# Side-chain changes in a minibinder against a Devosiaceae cytidine deaminase

An isoleucine with its backbone open to hydrogen bonding marks the binding site on the target, a cytidine deaminase from Devosiaceae. It lies on a strand beside an alanine-rich helix. All structures and binding effects described here were predicted from computer models, and none was measured.

Target sequence: MSENDKALFAAAEAVRGKAYAPYSNFHVGAAILADDGKIYSGCNIENASYPVGNCAEPSAIAAMIAGGGKRIQRIYVTGPGVTPVTPCGACRQRIREFADLDVEVISHGVDGTPLVQTLEQLLPHSFGPAFLGR

Starting binder, 69 residues: SERFERALNDRDEAAEFQRDFFDQGGGEALAEEFGFTDAIIEALRENPTAFRILMRLFPDFAKPYADRQ

This is the structural model for those sequences.
């Protein structure tokens, strides 16, 4: 585990403790290394109406943008148990907006081994800013 | 260093060390060294389990704060 990955893991775990998940008790934390060299973070925020809950990944992106970071260089997601907590489909697209396709997403069930995947692997042939002239 | 090792293995020692770490400017040092934002630093201040993870991952960074006094 690199020094950057250790820092991201510690940050994701710290904020995972703040998750609001009274319905599922499934607590997820995310930490982003941004283009400004800072680490931003977010945790999941459940809602009684599940479709309007907020995952850890978009929460971390919101913190990055509000804090002045513009691009995701690396993102680390932690959750309970042995199984890697991979981003849901919606969250993969939300990451895509702010990340190059070779950016690595680390998914870590904290009792297991981290899984490292590129954004391209998670969301092949994805729709992105270039499709709209960006 | 003996205090650091006790804090790794005892919840009350860990909590006391955690308080002393942040009282000695550890949070500012974390921001400078790792780029942690204020939100992450506050989360570490409030979360003994996560702070112990930090101690285990970065013992050389954390140990000097056990020896200051």
């Amino acid at each position: 585990m690199s020094e950057n990955d250790k820092a991201l893991f510690a940050a994701a775990e710290a904020v995972r403790g703040k998750a609001y998940a009274p319905y599922s008790n499934f607590h997820v934390g995310a930490a982003i290394l941004a283009d400004d060299g800072k680490i931003y973070s977010g945790c999941n925020i459940e809602n009684a109406s599940y479709p309007v809950g907020n995952c850890a990944e978009p929460s971390a992106i919101a913190a990055m943008i509000a804090g002045g970071g513009k691009r995701i260089q690396r993102i680390y997601v932690t959750g309970p148990g042995v199984t890697p907590v991979t981003p849901c489909g919606a969250c993969r697209q939300r990451i895509r907006e702010f990340a190059d396709l070779d950016v690595e997403v680390i998914s870590h069930g904290v009792d297991g081994t981290p899984l490292v995947q590129t954004l391209e692997q998670l969301l092949p042939h994805s729709f992105g800013p270039a499709f709209l002239g960006r | 260093s003996e205090r650091f090792e006790r804090a790794l293995n005892d919840r009350d020692e860990a909590a006391e060390f955690q308080r002393d770490f942040f009282d000695q400017g550890g949070g500012e040092a974390l921001a400078e060294e790792f780029g942690f934002t204020d939100a992450i630093i506050e989360a570490l201040r409030e979360n003994p389990t996560a702070f112990r993870i930090l101690m285990r991952l970065f013992p050389d960074f954390a140990k000097p704060y056990a020896d200051r006094q």

In the starting model, binder G35 and T37, in the loop after helix 3, hydrogen-bonded to the backbone of that isoleucine, target I39. Binder F34 and F36 rested on target A7, and binder I40 bridged the target's helix and strand. The rest of helix 4, helix 5 and the adjoining loops lay along the target helix from K6 to K18. Each trial altered the best design so far, called the incumbent, and was compared with it. All changes were to the binder.

## 1. Helix 5 and the following loop

With A50->G, L54->F and F58->R, the binder was predicted to hold the target far less firmly, and the incumbent stayed. A50 had packed against target A14, L54 had grazed target A10, and F58 had covered target K6 and A7. The variant could not be placed with confidence. Glycine removes a methyl group and tends to loosen helices, while arginine would bring positive charge near target K6; either may have contributed.

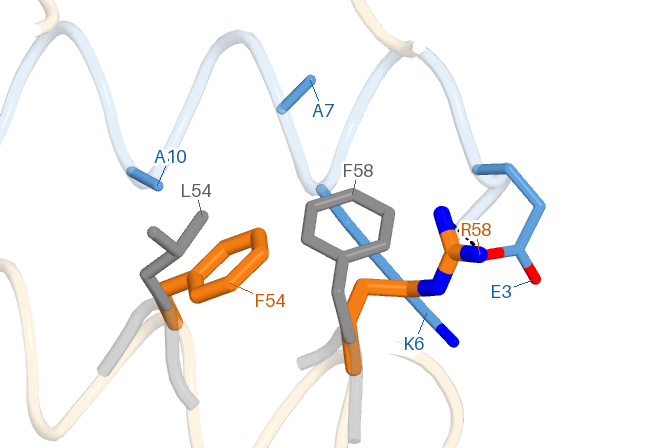
F58->R and L54->F near target E3, K6, A7 and A10, with old side chains in gray, new ones in orange and target residues in blue. Here and below, any dashes link polar atoms that lie close in one sampled model; some don't hold up in repeat predictions, and the text doesn't count them.

## 2. Helices 4 and 5 and their connecting loop

The computed verdict on L44->K, N47->G and A50->E was a loss, and they were dropped. Binder L44 and A50 had packed on target A14, and N47 had hydrogen-bonded to its backbone. In the variant's different pose, G47 made no lasting contact. K44 formed a salt bridge with target E13 but lay near the like-charged target R16. E50 did the reverse and also hydrogen-bonded to the backbone of target G81. The new ion pairs apparently did not repay the lost nonpolar packing.

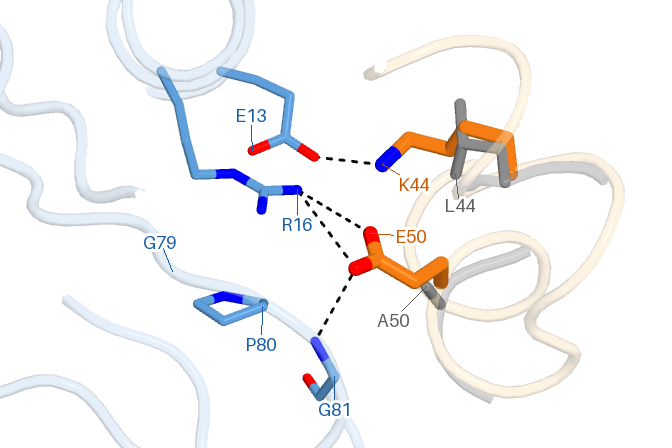
A50->E and L44->K near target E13, R16 and G81, with the old binder laid onto the new pose.

## 3. Positions 40, 46 and 57

Owing to I40->H, E46->L and L57->Q, the modelled complex weakened greatly, leaving the incumbent in place. I40 had packed on target A11, I39, Y40 and S41, E46 had formed a salt bridge with target K18, and L57 had lain against target K6 and F9. No reliable pose emerged. The changes made nonpolar contact residues polar and removed a complementary charge, so the cost could not be assigned to any one.

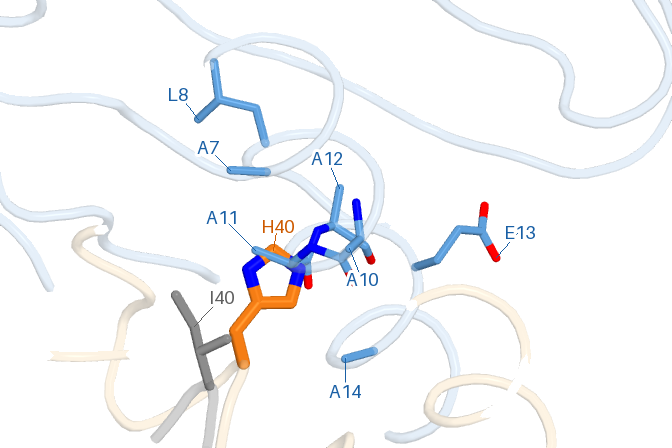
I40->H near target A7, A10, A11 and A14, with the variant laid onto the earlier pose.

## 4. Neighbors in helix 4

With A43->F and L44->V, the binder was expected to grip much more weakly, and the pair was discarded. A43 had fitted against target A14, V15 and K18, and L44 against A14. The variant's position was uncertain. A phenyl ring may be too large for the space alanine occupied, while valine is shorter than leucine and less suited to a helix.

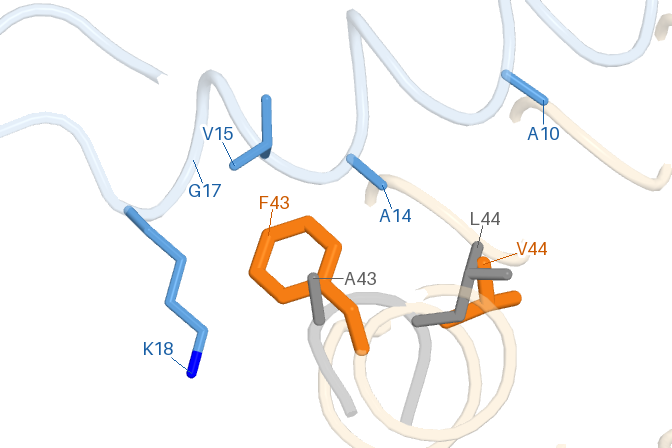
A43->F and L44->V near target A10, A14, V15 and K18.

## 5. Positions 36 and 57

The prediction for F36->V and L57->N was a large loss, so the incumbent stood. F36 had packed on target A7 and I39, and L57 on target K6 and F9. The model settled on no dependable arrangement. Both replacements are smaller, and asparagine is polar, which probably left less nonpolar surface to bury.

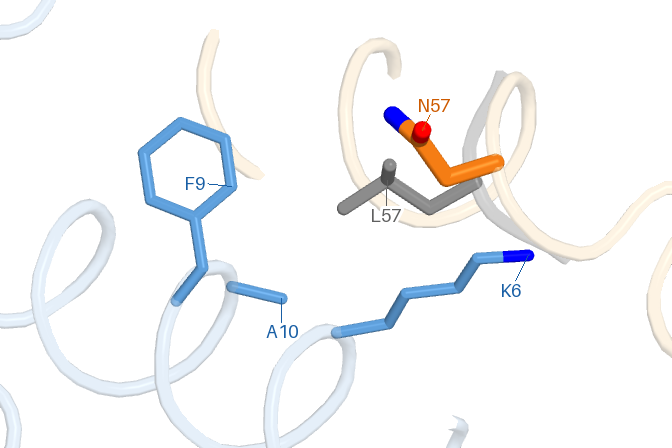
L57->N near target K6, F9 and A10, with the variant laid onto the earlier pose.

## 6. Helix 2

Owing to R11->L and E16->R, the predicted complex strengthened, and this variant became the incumbent. Neither position touched the target steadily before or after. Elsewhere, binder T37 gained a backbone-to-backbone hydrogen bond with target I39, while binder N47 lost its bond to the backbone of target A14. An indirect effect on the binder's fold is possible, but the contacts did not reveal how either change acted.

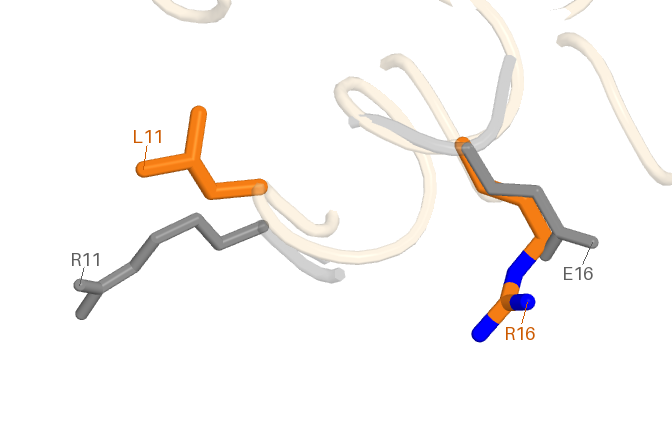
R11->L and E16->R, with no target residue close enough to be drawn.

## 7. Positions 35 and 58

With G35->E and F58->E, the modelled hold on the target was far weaker, and neither was kept. G35 had paired its backbone with that of target I39, and F58 had packed on target K6 and A7. No trustworthy pose was found. Glutamate may suit the loop's geometry less well than flexible glycine, and at 58 it replaced a broad nonpolar face with a charge near target E3.

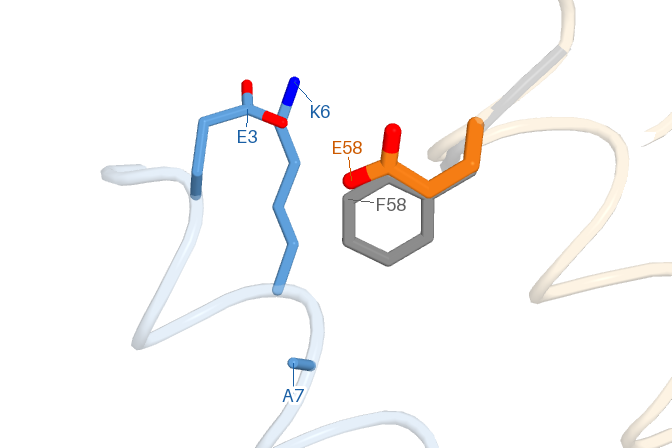
F58->E near target E3, K6 and A7, with the variant laid onto the earlier pose.

## 8. Helices 1 and 4

The computed call for E5->D and A39->D was essentially no change, and the incumbent was retained. Binder position 5 had no stable target contact in either form, and binder position 39 only brushed target S41, whether as alanine or aspartate. Both probably lay far enough from the buried interface to tolerate these acidic side chains.

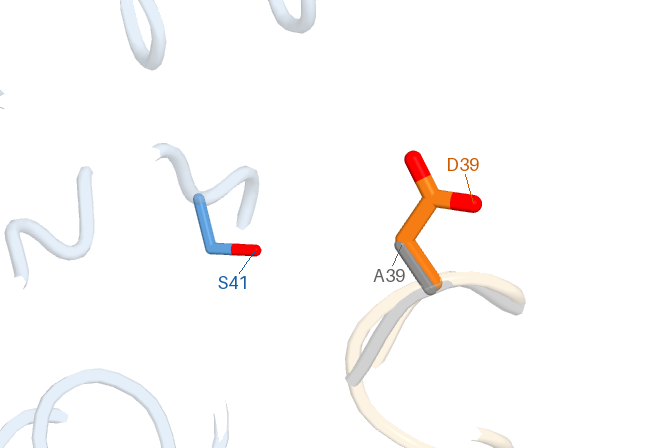
A39->D beside target S41.

## 9. Helices 3 and 5

Owing to F34->V and I53->F, the complex was predicted to weaken sharply, and the changes were set aside. F34 had rested on target A7, and I53 on target F9 and E13. The variant lacked a credible pose. Both positions stayed hydrophobic, which suggests that shape mattered too: valine may fall short of the target, and phenylalanine may crowd it.

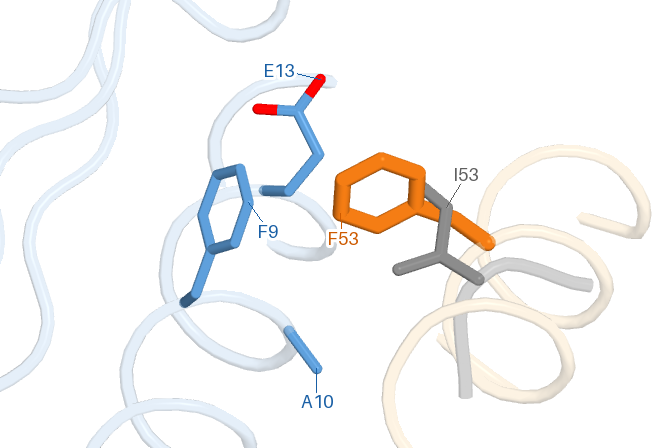
I53->F near target F9, A10 and E13.

## 10. The end of helix 3 and its loop

With F34->W and G35->H, predicted binding was much less firm, so the incumbent remained. W34 still packed on target A7, and H35 kept the backbone bond with target I39. However, binder F36 lost contact with target A11, and binder T37 lost its hydrogen bonds to the I39 backbone. The added bulk seemingly disturbed the neighboring loop residues, even though the changed positions kept their partners.

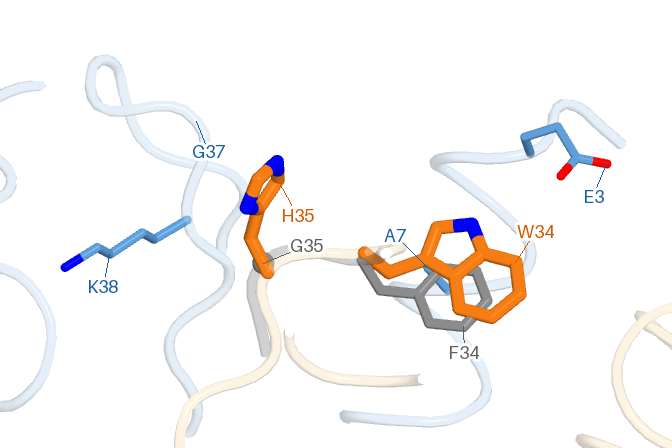
G35->H and F34->W near target E3, A7, G37 and K38.

## 11. Positions 35, 37 and 57

The modelled result for G35->E, T37->M and L57->E was a heavy loss, and none was carried forward. G35 and T37 had hydrogen-bonded to the backbone of target I39, T37 had also packed on target K38 and Y40, and L57 had covered target K6 and F9. The binder could no longer be positioned reliably. Methionine lacks threonine's hydrogen-bonding hydroxyl, and glutamate is a poor partner for a phenyl ring, so both ends of the interface may have suffered.

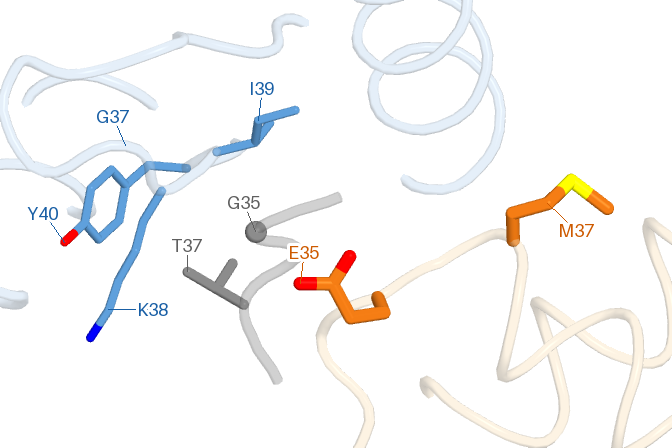
T37->M and G35->E near target G37, K38, I39 and Y40, with the variant laid onto the earlier pose.

## 12. Helices 4, 5 and 6

Owing to L44->F, T49->S and A62->L, the computed complex grew stronger, and the variant replaced the incumbent. L44 had packed on target A14, whereas F44 reached both A10 and A14. Binder I53 also gained target A10, while binder A43 lost target V15. Positions 49 and 62 made no persistent target contact before or after. A flat ring plausibly suits the shallow surface formed by these alanines, although F44 was not tested alone.

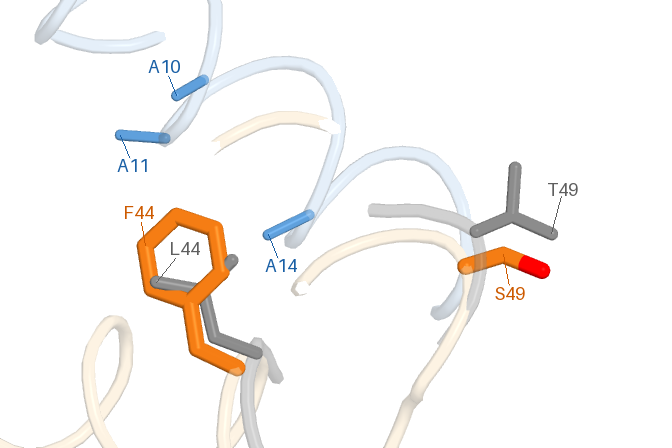
L44->F and T49->S, shown with target A10, A11 and A14.

## 13. Positions 43 and 54

With A43->F and L54->R, the binder was predicted to hold on far more weakly, and the incumbent was kept. A43 had packed on target A14, and L54 had only skimmed target A10. No convincing pose resulted. As in trial 4, phenylalanine may have overfilled position 43, and arginine would have brought a charge toward a nonpolar patch.

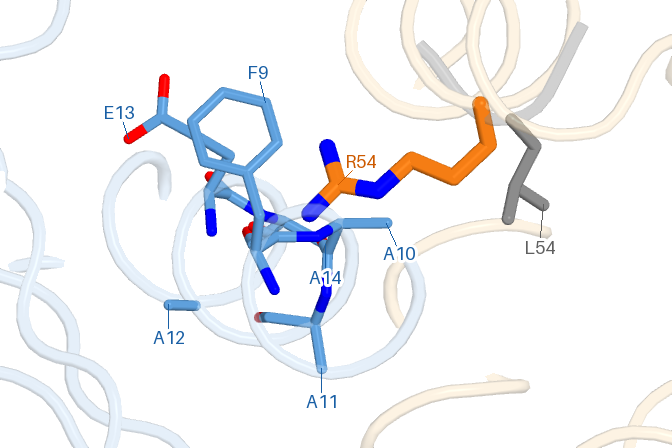
L54->R near target F9, A10, E13 and A14, with the variant laid onto the earlier pose.

## 14. Adjacent turns of helix 5

The predicted effect of A50->G and I53->F was a large loss, and both were dropped. G50 gave up the contact that A50 had made with target A14. F53 touched target F9, A10 and E13, as I53 had, while binder L57 shifted from target F9 to A10. The missing methyl group, a looser helix or displacement by the ring could each have played a part.

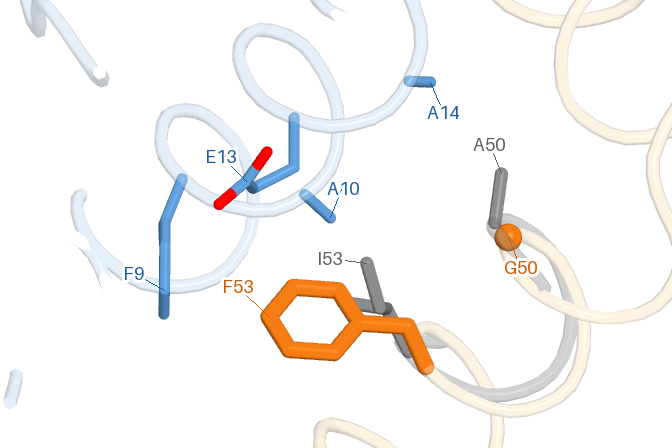
I53->F and A50->G near target F9, A10, E13 and A14.

## 15. Positions 44 and 53

Owing to F44->W and I53->M, the modelled complex weakened, and the incumbent stayed. W44 retained target A10 and A14, while M53 kept target F9 and E13 but lost A10, which binder L57 picked up. Binder T37 lost its backbone-to-backbone bond with target I39, binder I40 lost target Y40, and binder A50 lost target A14. These scattered losses would fit a larger ring propping the binder slightly away, though methionine could also have contributed.

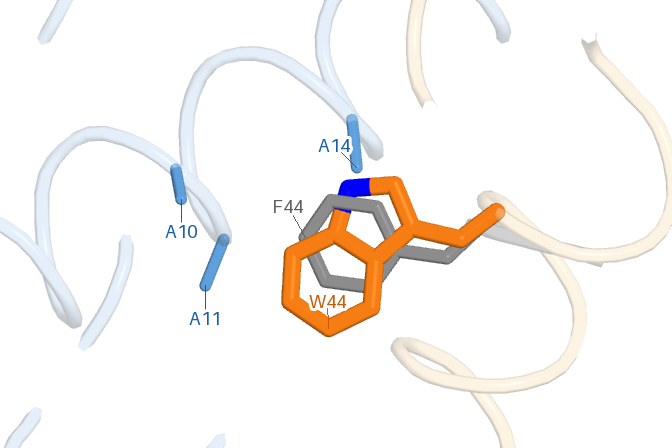
F44->W near target A10, A11 and A14.

## 16. Positions 34 and 35

With F34->H and G35->A, the expected hold was far less firm, and the pair was not adopted. F34 had packed on target A7, and G35 had bonded to the backbone of target I39. The variant's placement was unresolved. Histidine is more polar than phenylalanine, and even alanine restricts the backbone angles available to glycine, so either could have unsettled this corner.

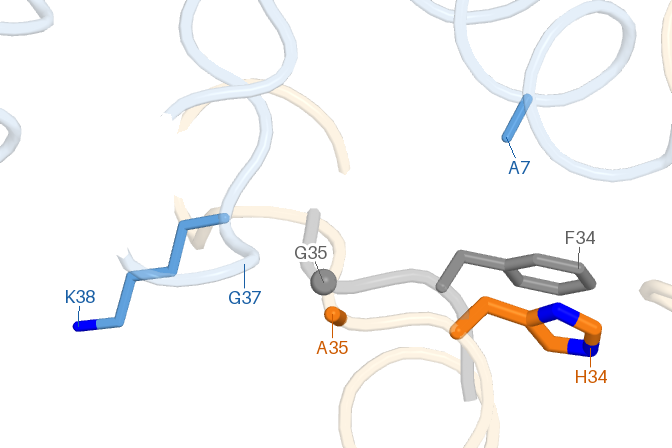
F34->H and G35->A near target A7, G37 and K38, with the variant laid onto the earlier pose.

## 17. Helices 3, 4 and 5

The computed call for F34->Y, F44->L and L54->F was a large loss, and the incumbent stood. Y34 still packed on target A7, and F54 only grazed target A10, like the residues they replaced. L44 kept target A14 but lost A10. Binder I53 also lost target A10, and binder T37 its backbone-to-backbone bond with target I39. This undid the A10 packing gained in trial 12, but earlier incumbents also had L44, so the other changes probably added to the decline.

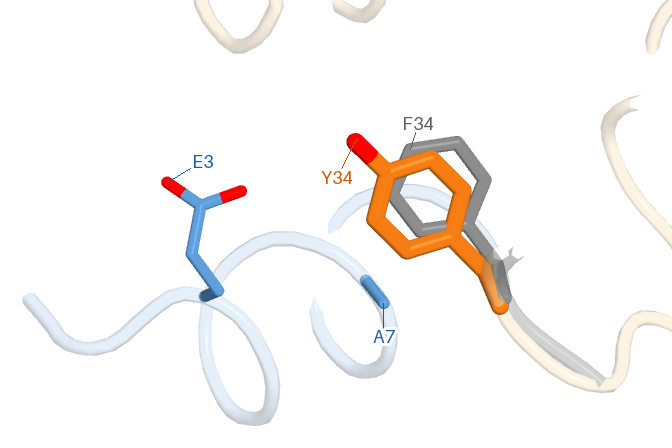
F34->Y near target E3 and A7.

## The final design and what the target wants

The best design came from trial 12 and carried R11->L, E16->R, L44->F, T49->S and A62->L. It was predicted to bind far better than the starting design, with a confidently modelled interface.

Final binder: SERFERALNDLDEAARFQRDFFDQGGGEALAEEFGFTDAIIEAFRENPSAFRILMRLFPDFLKPYADRQ

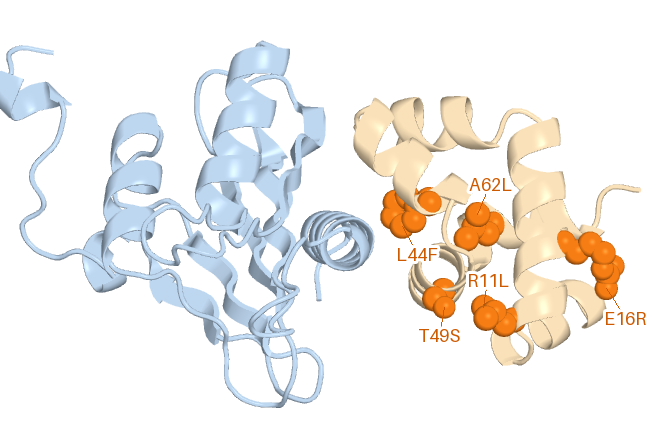
The whole final complex, with the target in pale blue, the binder in pale orange and side chains that differ from the start as orange spheres.

The predictions favored closely fitted nonpolar side chains along the target helix. Binder F34, F36 and F58 surrounded target A7, F44 spanned target A10 and A14, and the small A43 and A50 flanked target A14. Aliphatic I53 and L57 packed on target F9, while I40 bridged helix and strand. The favored polar contacts were hydrogen bonds from binder G35 and T37 to the backbone of target I39, and a salt bridge between binder E46 and target K18.

The predictions disfavored variants that replaced F34 or G35, put polar or charged residues at the nonpolar contacts, enlarged A43, placed glycine at 50, exchanged I53 or L54, or extended F44 to tryptophan. Every trial combined changes, so these preferences remain inferences for any single position. Binder positions 5 and 39 tolerated aspartate, and the gain from helix 2 suggested that positions away from the target also deserve attention.